Scientist: The target is a phage gp6-like head-tail connector protein from Neisseriaceae: MTWVTLAEAKAMQRIDGDDEDGTVQLLLDGAVAHCLTYLNCPLYATPEELANGDPNGVVFNADIKTAMLLVFGYRYAYREDVVKRPREAERILDKYRKHAGL

The starting minibinder, 73 residues long, is: SFDGLPPADRVEAERLDAEIDRLVETLLSLVRQNAAAEAAGASEAVLQSILSQIRRTMRQVQRVDRRLAEVEQ

A model of the two together, with the target as the first chain:
Amino acid sequence: MTWVTLAEAKAMQRIDGDDEDGTVQLLLDGAVAHCLTYLNCPLYATPEELANGDPNGVVFNADIKTAMLLVFGYRYAYREDVVKRPREAERILDKYRKHAGL
Amino acid sequence: SFDGLPPADRVEAERLDAEIDRLVETLLSLVRQNAAAEAAGASEAVLQSILSQIRRTMRQVQRVDRRLAEVEQ
Repeated sequence: MTWVTLAEAKAMQRIDGDDEDGTVQLLLDGAVAHCLTYLNCPLYATPEELANGDPNGVVFNADIKTAMLLVFGYRYAYREDVVKRPREAERILDKYRKHAGL
Repeated sequence: SFDGLPPADRVEAERLDAEIDRLVETLLSLVRQNAAAEAAGASEAVLQSILSQIRRTMRQVQRVDRRLAEVEQ
């Protein structure tokens, strides 16, 4: 399942050309994985899929997409610097996040 | 927490952190505006205007975040 396309990520950072696509895709994949891990629940594309799946899951929405793009933007900007925790994206994801301590 | 910083740096870090909060709220509002405009069949010009504002807001988040990182060092 593709939550954020390479084209969308490139448009947000105004990345022109294809020379960095391998690196950009790796940074995007890492950003998506970070958000999924932080959410700590299944992510579904549609309400129907959620209804047929795990009731603790969340339906993909514009907030979650924004968080993924923010993490990507952070990783793209800082790819040669000290990795920083994406506090701003996590503030968004906290609205949907599930805690493990049940 | 910014408790490990000298007092003046802690005040600045807290100010920058609050600014990031405000920018994130602006960003989420713009993303919702874009979704609503798209659903309403808005023109490409309107959609590109909203996208341009989203990009500017993301750049602002990045600038404030970079300054916060400098204060934390």

Where do they meet?

Colleague: The structures here are models, and every statement about binding is a prediction drawn from them, not a measurement. Two binder helices lie against a mostly helical site. The first covers target Ala62, Thr66, Leu70 and Ile92 and forms salt bridges with Asp63 and Arg91. The second runs from target Met12 past Leu69 toward Tyr78, Lys84 and Glu88.

Scientist: How does the binder mutant D21P+L68I rate: helpful, harmful or neutral?

Colleague: Neutral, as predicted. Binder Asp21 starts with a salt bridge to target Arg91, while Leu68 grazes target Arg87. Proline removes the charge and tends to disrupt helices, but the mutant has no reliable pose, so the tie is unexplained. The start remains the working design.

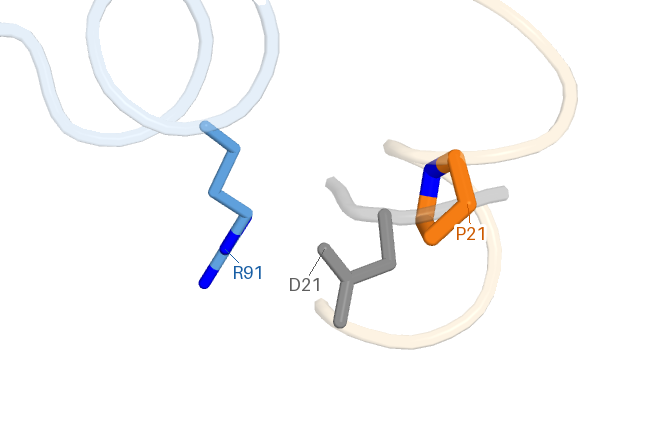
D21P beside target Arg91, with the old side chain gray, the new one orange and the target's residues blue. The close-ups each come from a single predicted structure, whose polar contacts are dashed; only those that persist from model to model count as bonds in the text.

Scientist: Does F2Y leave affinity intact?

Colleague: Yes, predicted affinity is about the same. Either ring in this binder loop only brushes target Arg87. Elsewhere, binder Arg32 loses its salt bridge to target Asp63. The change is not kept.

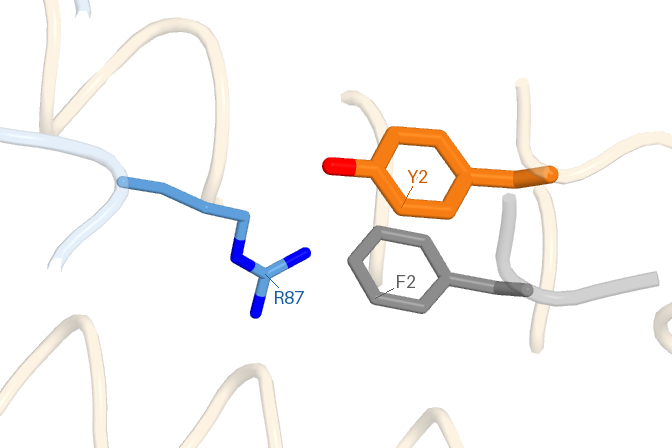
F2Y beside target Arg87.

Scientist: Is F2N+L28F likely to harm binding?

Colleague: Yes, it is predicted to be harmful. Binder Phe2 hardly reaches the target, whereas Leu28 rests against target Asp63, Thr66 and Ile92. The mutant cannot be placed with confidence, and this pair alone cannot show which change is responsible. Both are dropped.

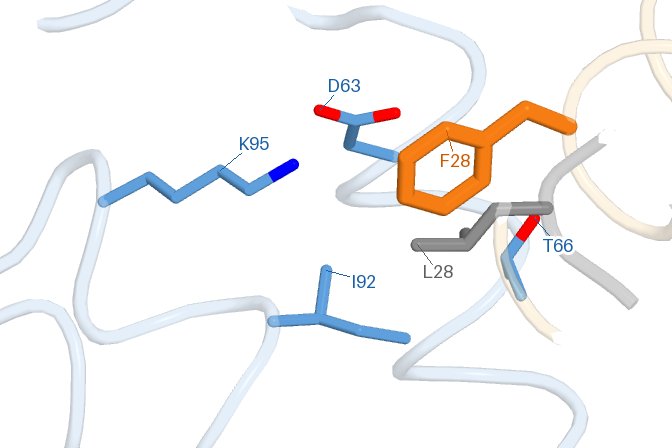
L28F with target Asp63, Thr66, Ile92 and Lys95.

Scientist: Good or bad for binding: L27N?

Colleague: Bad, by prediction. Binder Leu27 lies against target Thr66 and Leu70. There is no dependable pose for asparagine, but a small polar amide presumably suits that largely nonpolar surface less well. Leucine stays.

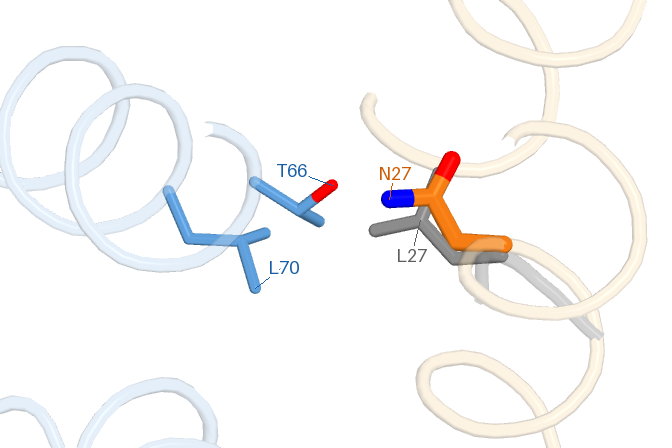
L27N laid onto the earlier design's pose, with target Thr66 and Leu70.

Scientist: Does V31F improve recognition of the target?

Colleague: Yes, predicted recognition improves greatly. Binder Val31 contacts target Ala62 and Thr66. Phenylalanine keeps Thr66 and trades Ala62 for target Met12 and Leu69. The larger ring probably covers a hydrophobic patch that valine is too short to reach. This becomes the working design.

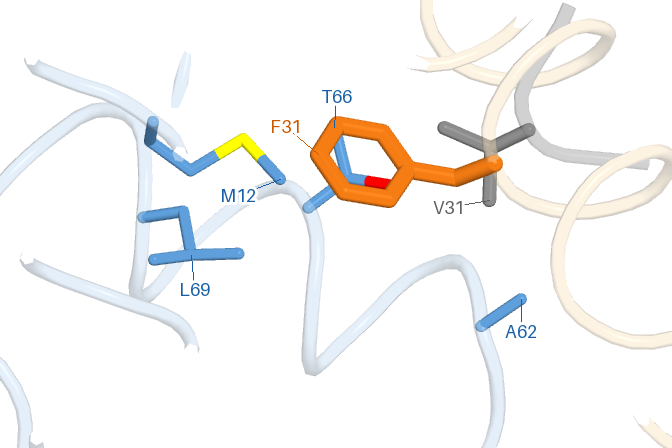
V31F with target Met12, Ala62, Thr66 and Leu69.

Scientist: On that background, does Q62D+R66Q help, hurt or make no difference?

Colleague: It hurts predicted binding. Binder Gln62 skims target Gly73, Tyr74 and Tyr78, and binder Arg66 leans on that last ring. Their replacements merely graze target Lys84. The pose shifts, moving binder Leu27 from target Thr66 to Glu88 and separating binder Arg32 from target Asp63. The cost may come from that wider rearrangement, and neither change is kept.

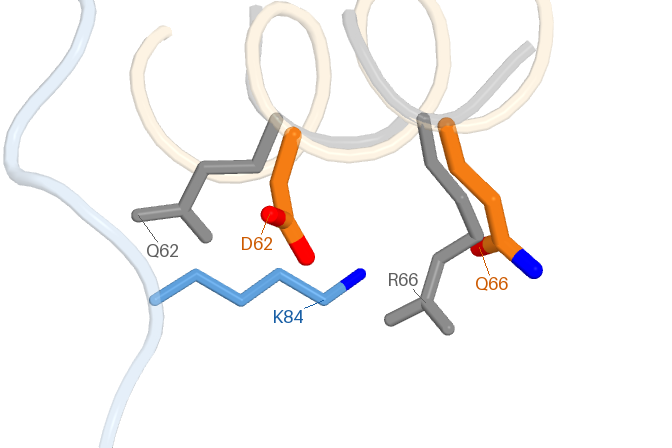
Q62D+R66Q with target Lys84, the old binder laid onto the new pose.

Scientist: Does affinity survive L28F on its own?

Colleague: No, predicted affinity drops sharply. Leucine's fit against target Asp63, Thr66 and Ile92 gives way to an uncertain pose. A rigid aromatic ring may be too bulky here, so binder Leu28 stays.

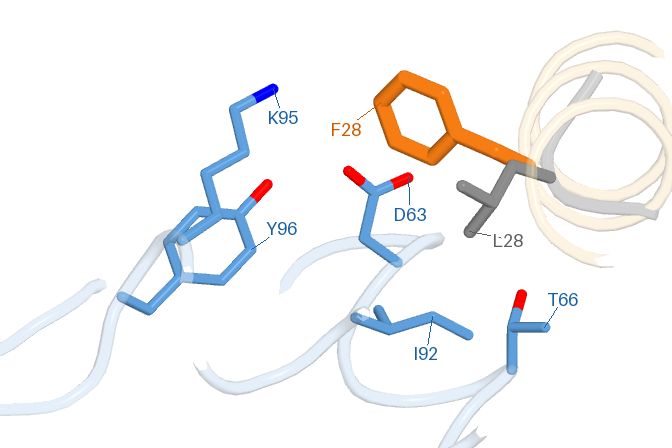
L28F laid onto the earlier design's pose, with target Asp63, Thr66, Ile92, Lys95 and Tyr96.

Scientist: Is I54W likely to be harmful?

Colleague: Yes, binding is expected to be far weaker. Binder Ile54 sits against target Met12, which binder Phe31 also contacts. The mutant has no trustworthy pose, but tryptophan plausibly overcrowds that corner. It is set aside.

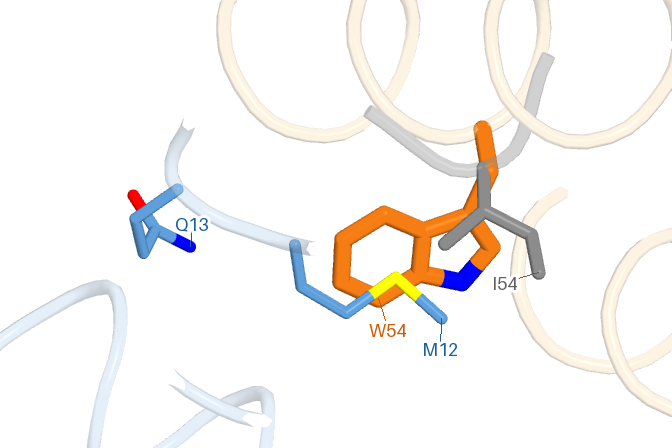
I54W with target Met12 and Gln13.

Scientist: And I54Y, good or bad?

Colleague: Bad, with another large predicted loss. Again, isoleucine's contact with target Met12 is replaced by no clear arrangement. The two results suggest that this position suits a compact aliphatic side chain better than a large ring. The working design keeps Ile54.

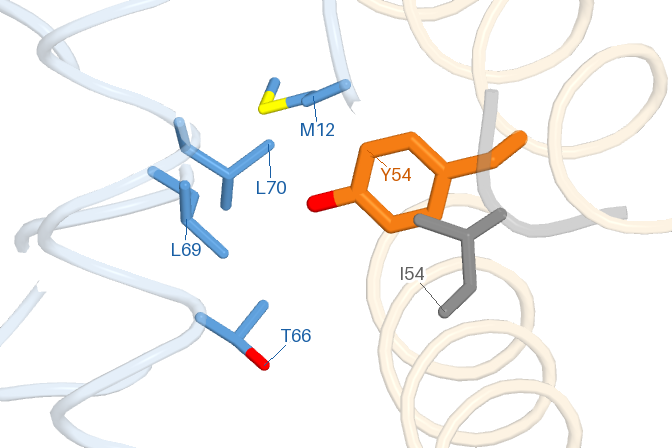
I54Y with target Met12, Thr66, Leu69 and Leu70.

Scientist: Does F2M give better recognition?

Colleague: No, modelled recognition worsens. Phenylalanine lightly touches target Arg87, while methionine finds no lasting partner. Binder Gln62 actually gains a hydrogen bond to the backbone of target Gly73, so the contacts do not readily explain the loss. Binder Phe2 stays.

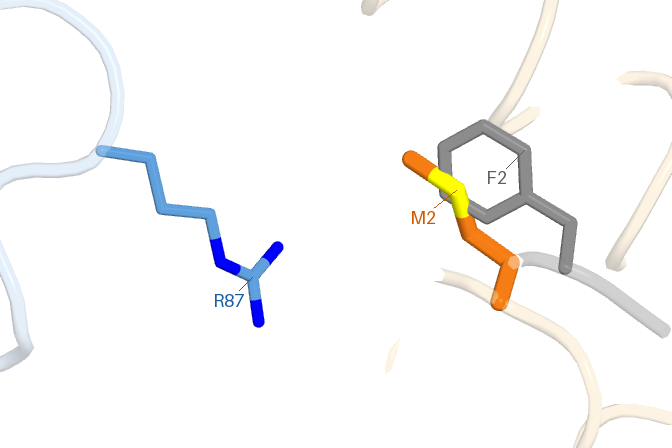
F2M beside target Arg87.

Scientist: How would you rate L28E?

Colleague: About neutral in the predictions, though the pose shifts. Glutamate lies against target Ala62 instead of Asp63, Thr66 and Ile92. Binder Asp17 and Asp21 lose their salt bridges to target Arg91, Asp21 pairs with target Lys95, and binder Val24 moves from target Ile92 to Ala62 and Asp63. The new contacts may offset the lost ones. The working design is unchanged.

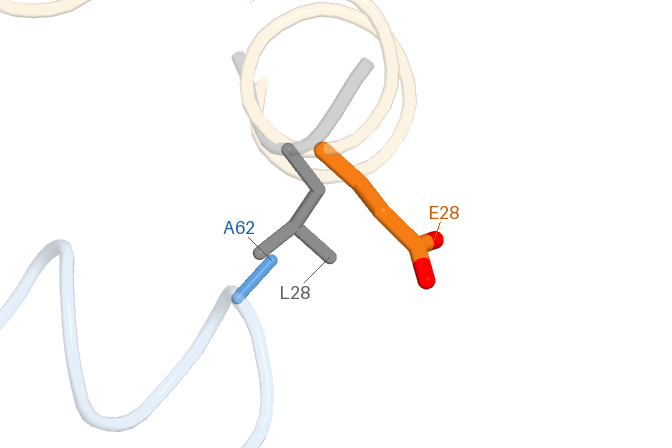
L28E with target Ala62, the old binder laid onto the new pose.

Scientist: Does D65Q leave affinity where it is?

Colleague: No, predicted affinity actually increases. Binder Asp65 touches and hydrogen-bonds to target Tyr74, but sits near the negative charge of target Glu88. Neutral glutamine rests against Glu88 and hydrogen-bonds to it, probably turning a repulsion into an attraction. Binder Gln62 also gains a hydrogen bond to the backbone of target Gly73. The change joins the working design.

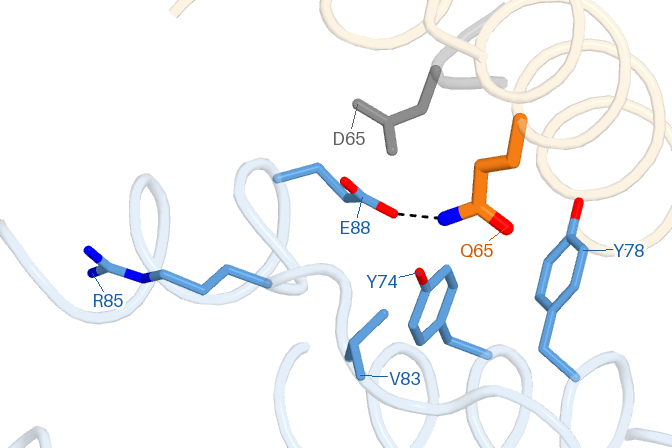
D65Q with target Tyr74, Tyr78, Val83, Arg85 and Glu88.

Scientist: Is V61T+Q65S likely to do harm?

Colleague: Yes, the predicted harm is large. Binder Val61 only brushes target Leu70 and Glu88, whereas threonine settles against Glu88. Serine keeps glutamine's hydrogen bond to that residue but not its packing. Binder Leu27 loses target Thr66 and binder Glu72 loses a salt bridge to target Lys84, although binder Asp17 gains a backbone hydrogen bond to target Arg91. Either the added polarity or the shorter reach could matter, and neither change is kept.

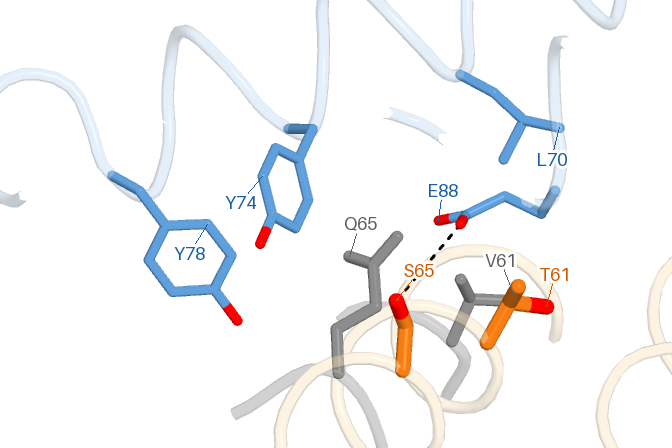
V61T+Q65S with target Leu70, Tyr74, Tyr78 and Glu88.

Scientist: Is R32I good or bad for binding?

Colleague: Very bad, as computed. Binder Arg32 forms a salt bridge with target Asp63, despite lying near the positive target Lys95. Isoleucine cannot make that pairing, which may explain the loss, though its pose is unresolved. Arginine stays.

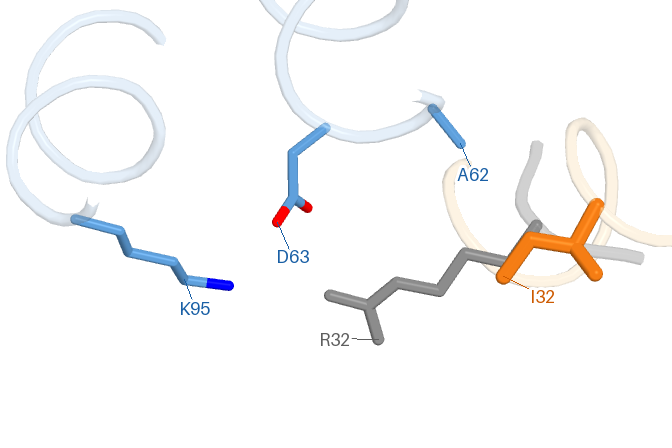
R32I with target Ala62, Asp63 and Lys95.

Scientist: Does D21E+R66F improve recognition?

Colleague: Yes, predicted recognition improves. Binder Glu21 preserves aspartate's salt bridge to target Arg91. Binder Arg66 only grazes target Tyr78 in the working design, whereas phenylalanine lies against it. Contact between the two rings is a plausible reason, but neither change appears alone, so the credit cannot be divided. Both are carried forward.

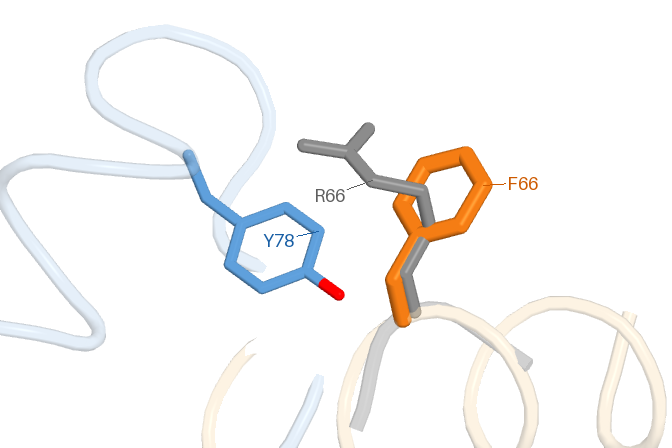
R66F beside target Tyr78.

Scientist: Does R32A help, hurt or do neither?

Colleague: It hurts predicted binding badly. Alanine loses the salt bridge to target Asp63 and makes no consistent contact. Binder Val24, Leu28 and Gln62 also lose target Leu70, Ile92 and Gln13, respectively. New contacts from binder Met58 to target Met12 and binder Val61 to target Glu88 apparently do not compensate. Together with R32I, this suggests that arginine helps seat the helix, although F2Y loses the same bridge without a clear cost. The change is dropped.

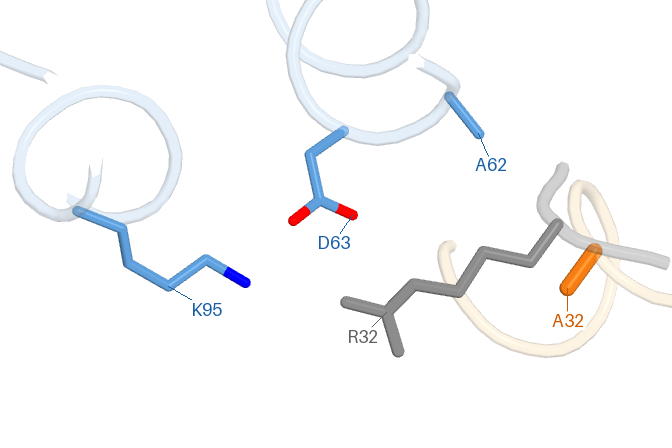
R32A with target Ala62, Asp63 and Lys95.

Scientist: Which design ranks best overall?

Colleague: The one carrying D21E+V31F+D65Q+R66F, which has a confidently modelled interface and is predicted to bind far better than the start: SFDGLPPADRVEAERLDAEIERLVETLLSLFRQNAAAEAAGASEAVLQSILSQIRRTMRQVQRVQFRLAEVEQ

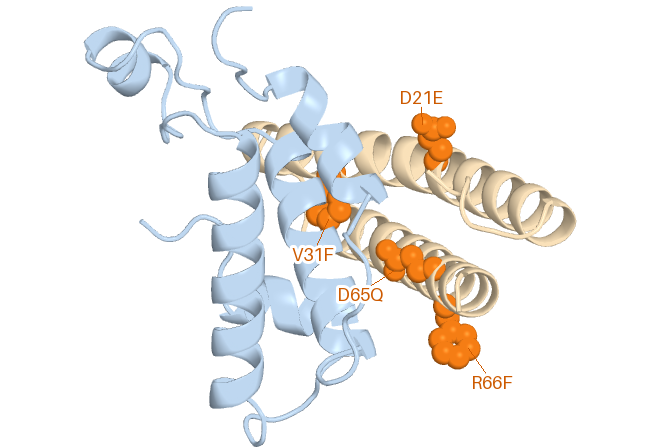
The whole final complex, with the target pale blue, the binder pale orange and the side chains that differ from the start as orange spheres.

Scientist: So what does this target want from a binder?

Colleague: The predictions favor a hydrophobic center with carefully sized side chains. Binder Phe31 spans target Met12, Thr66 and Leu69, with compact Ile54 also on target Met12. Leucines at binder positions 27 and 28 cover target Thr66, Leu70 and Ile92.

Around that center, they favor arginine at binder position 32 facing target Asp63, and a neutral hydrogen-bonding glutamine at 65 facing target Glu88. Binder Glu21 by target Arg91 and binder Phe66 on target Tyr78 are favored as a pair, and an aromatic residue is preferred at binder position 2.

They argue against large rings at binder positions 28 and 54, a small polar residue at 27, aliphatic replacements at 32 and a negative charge at 65. The pairs Q62D+R66Q and V61T+Q65S are also expected to weaken binding.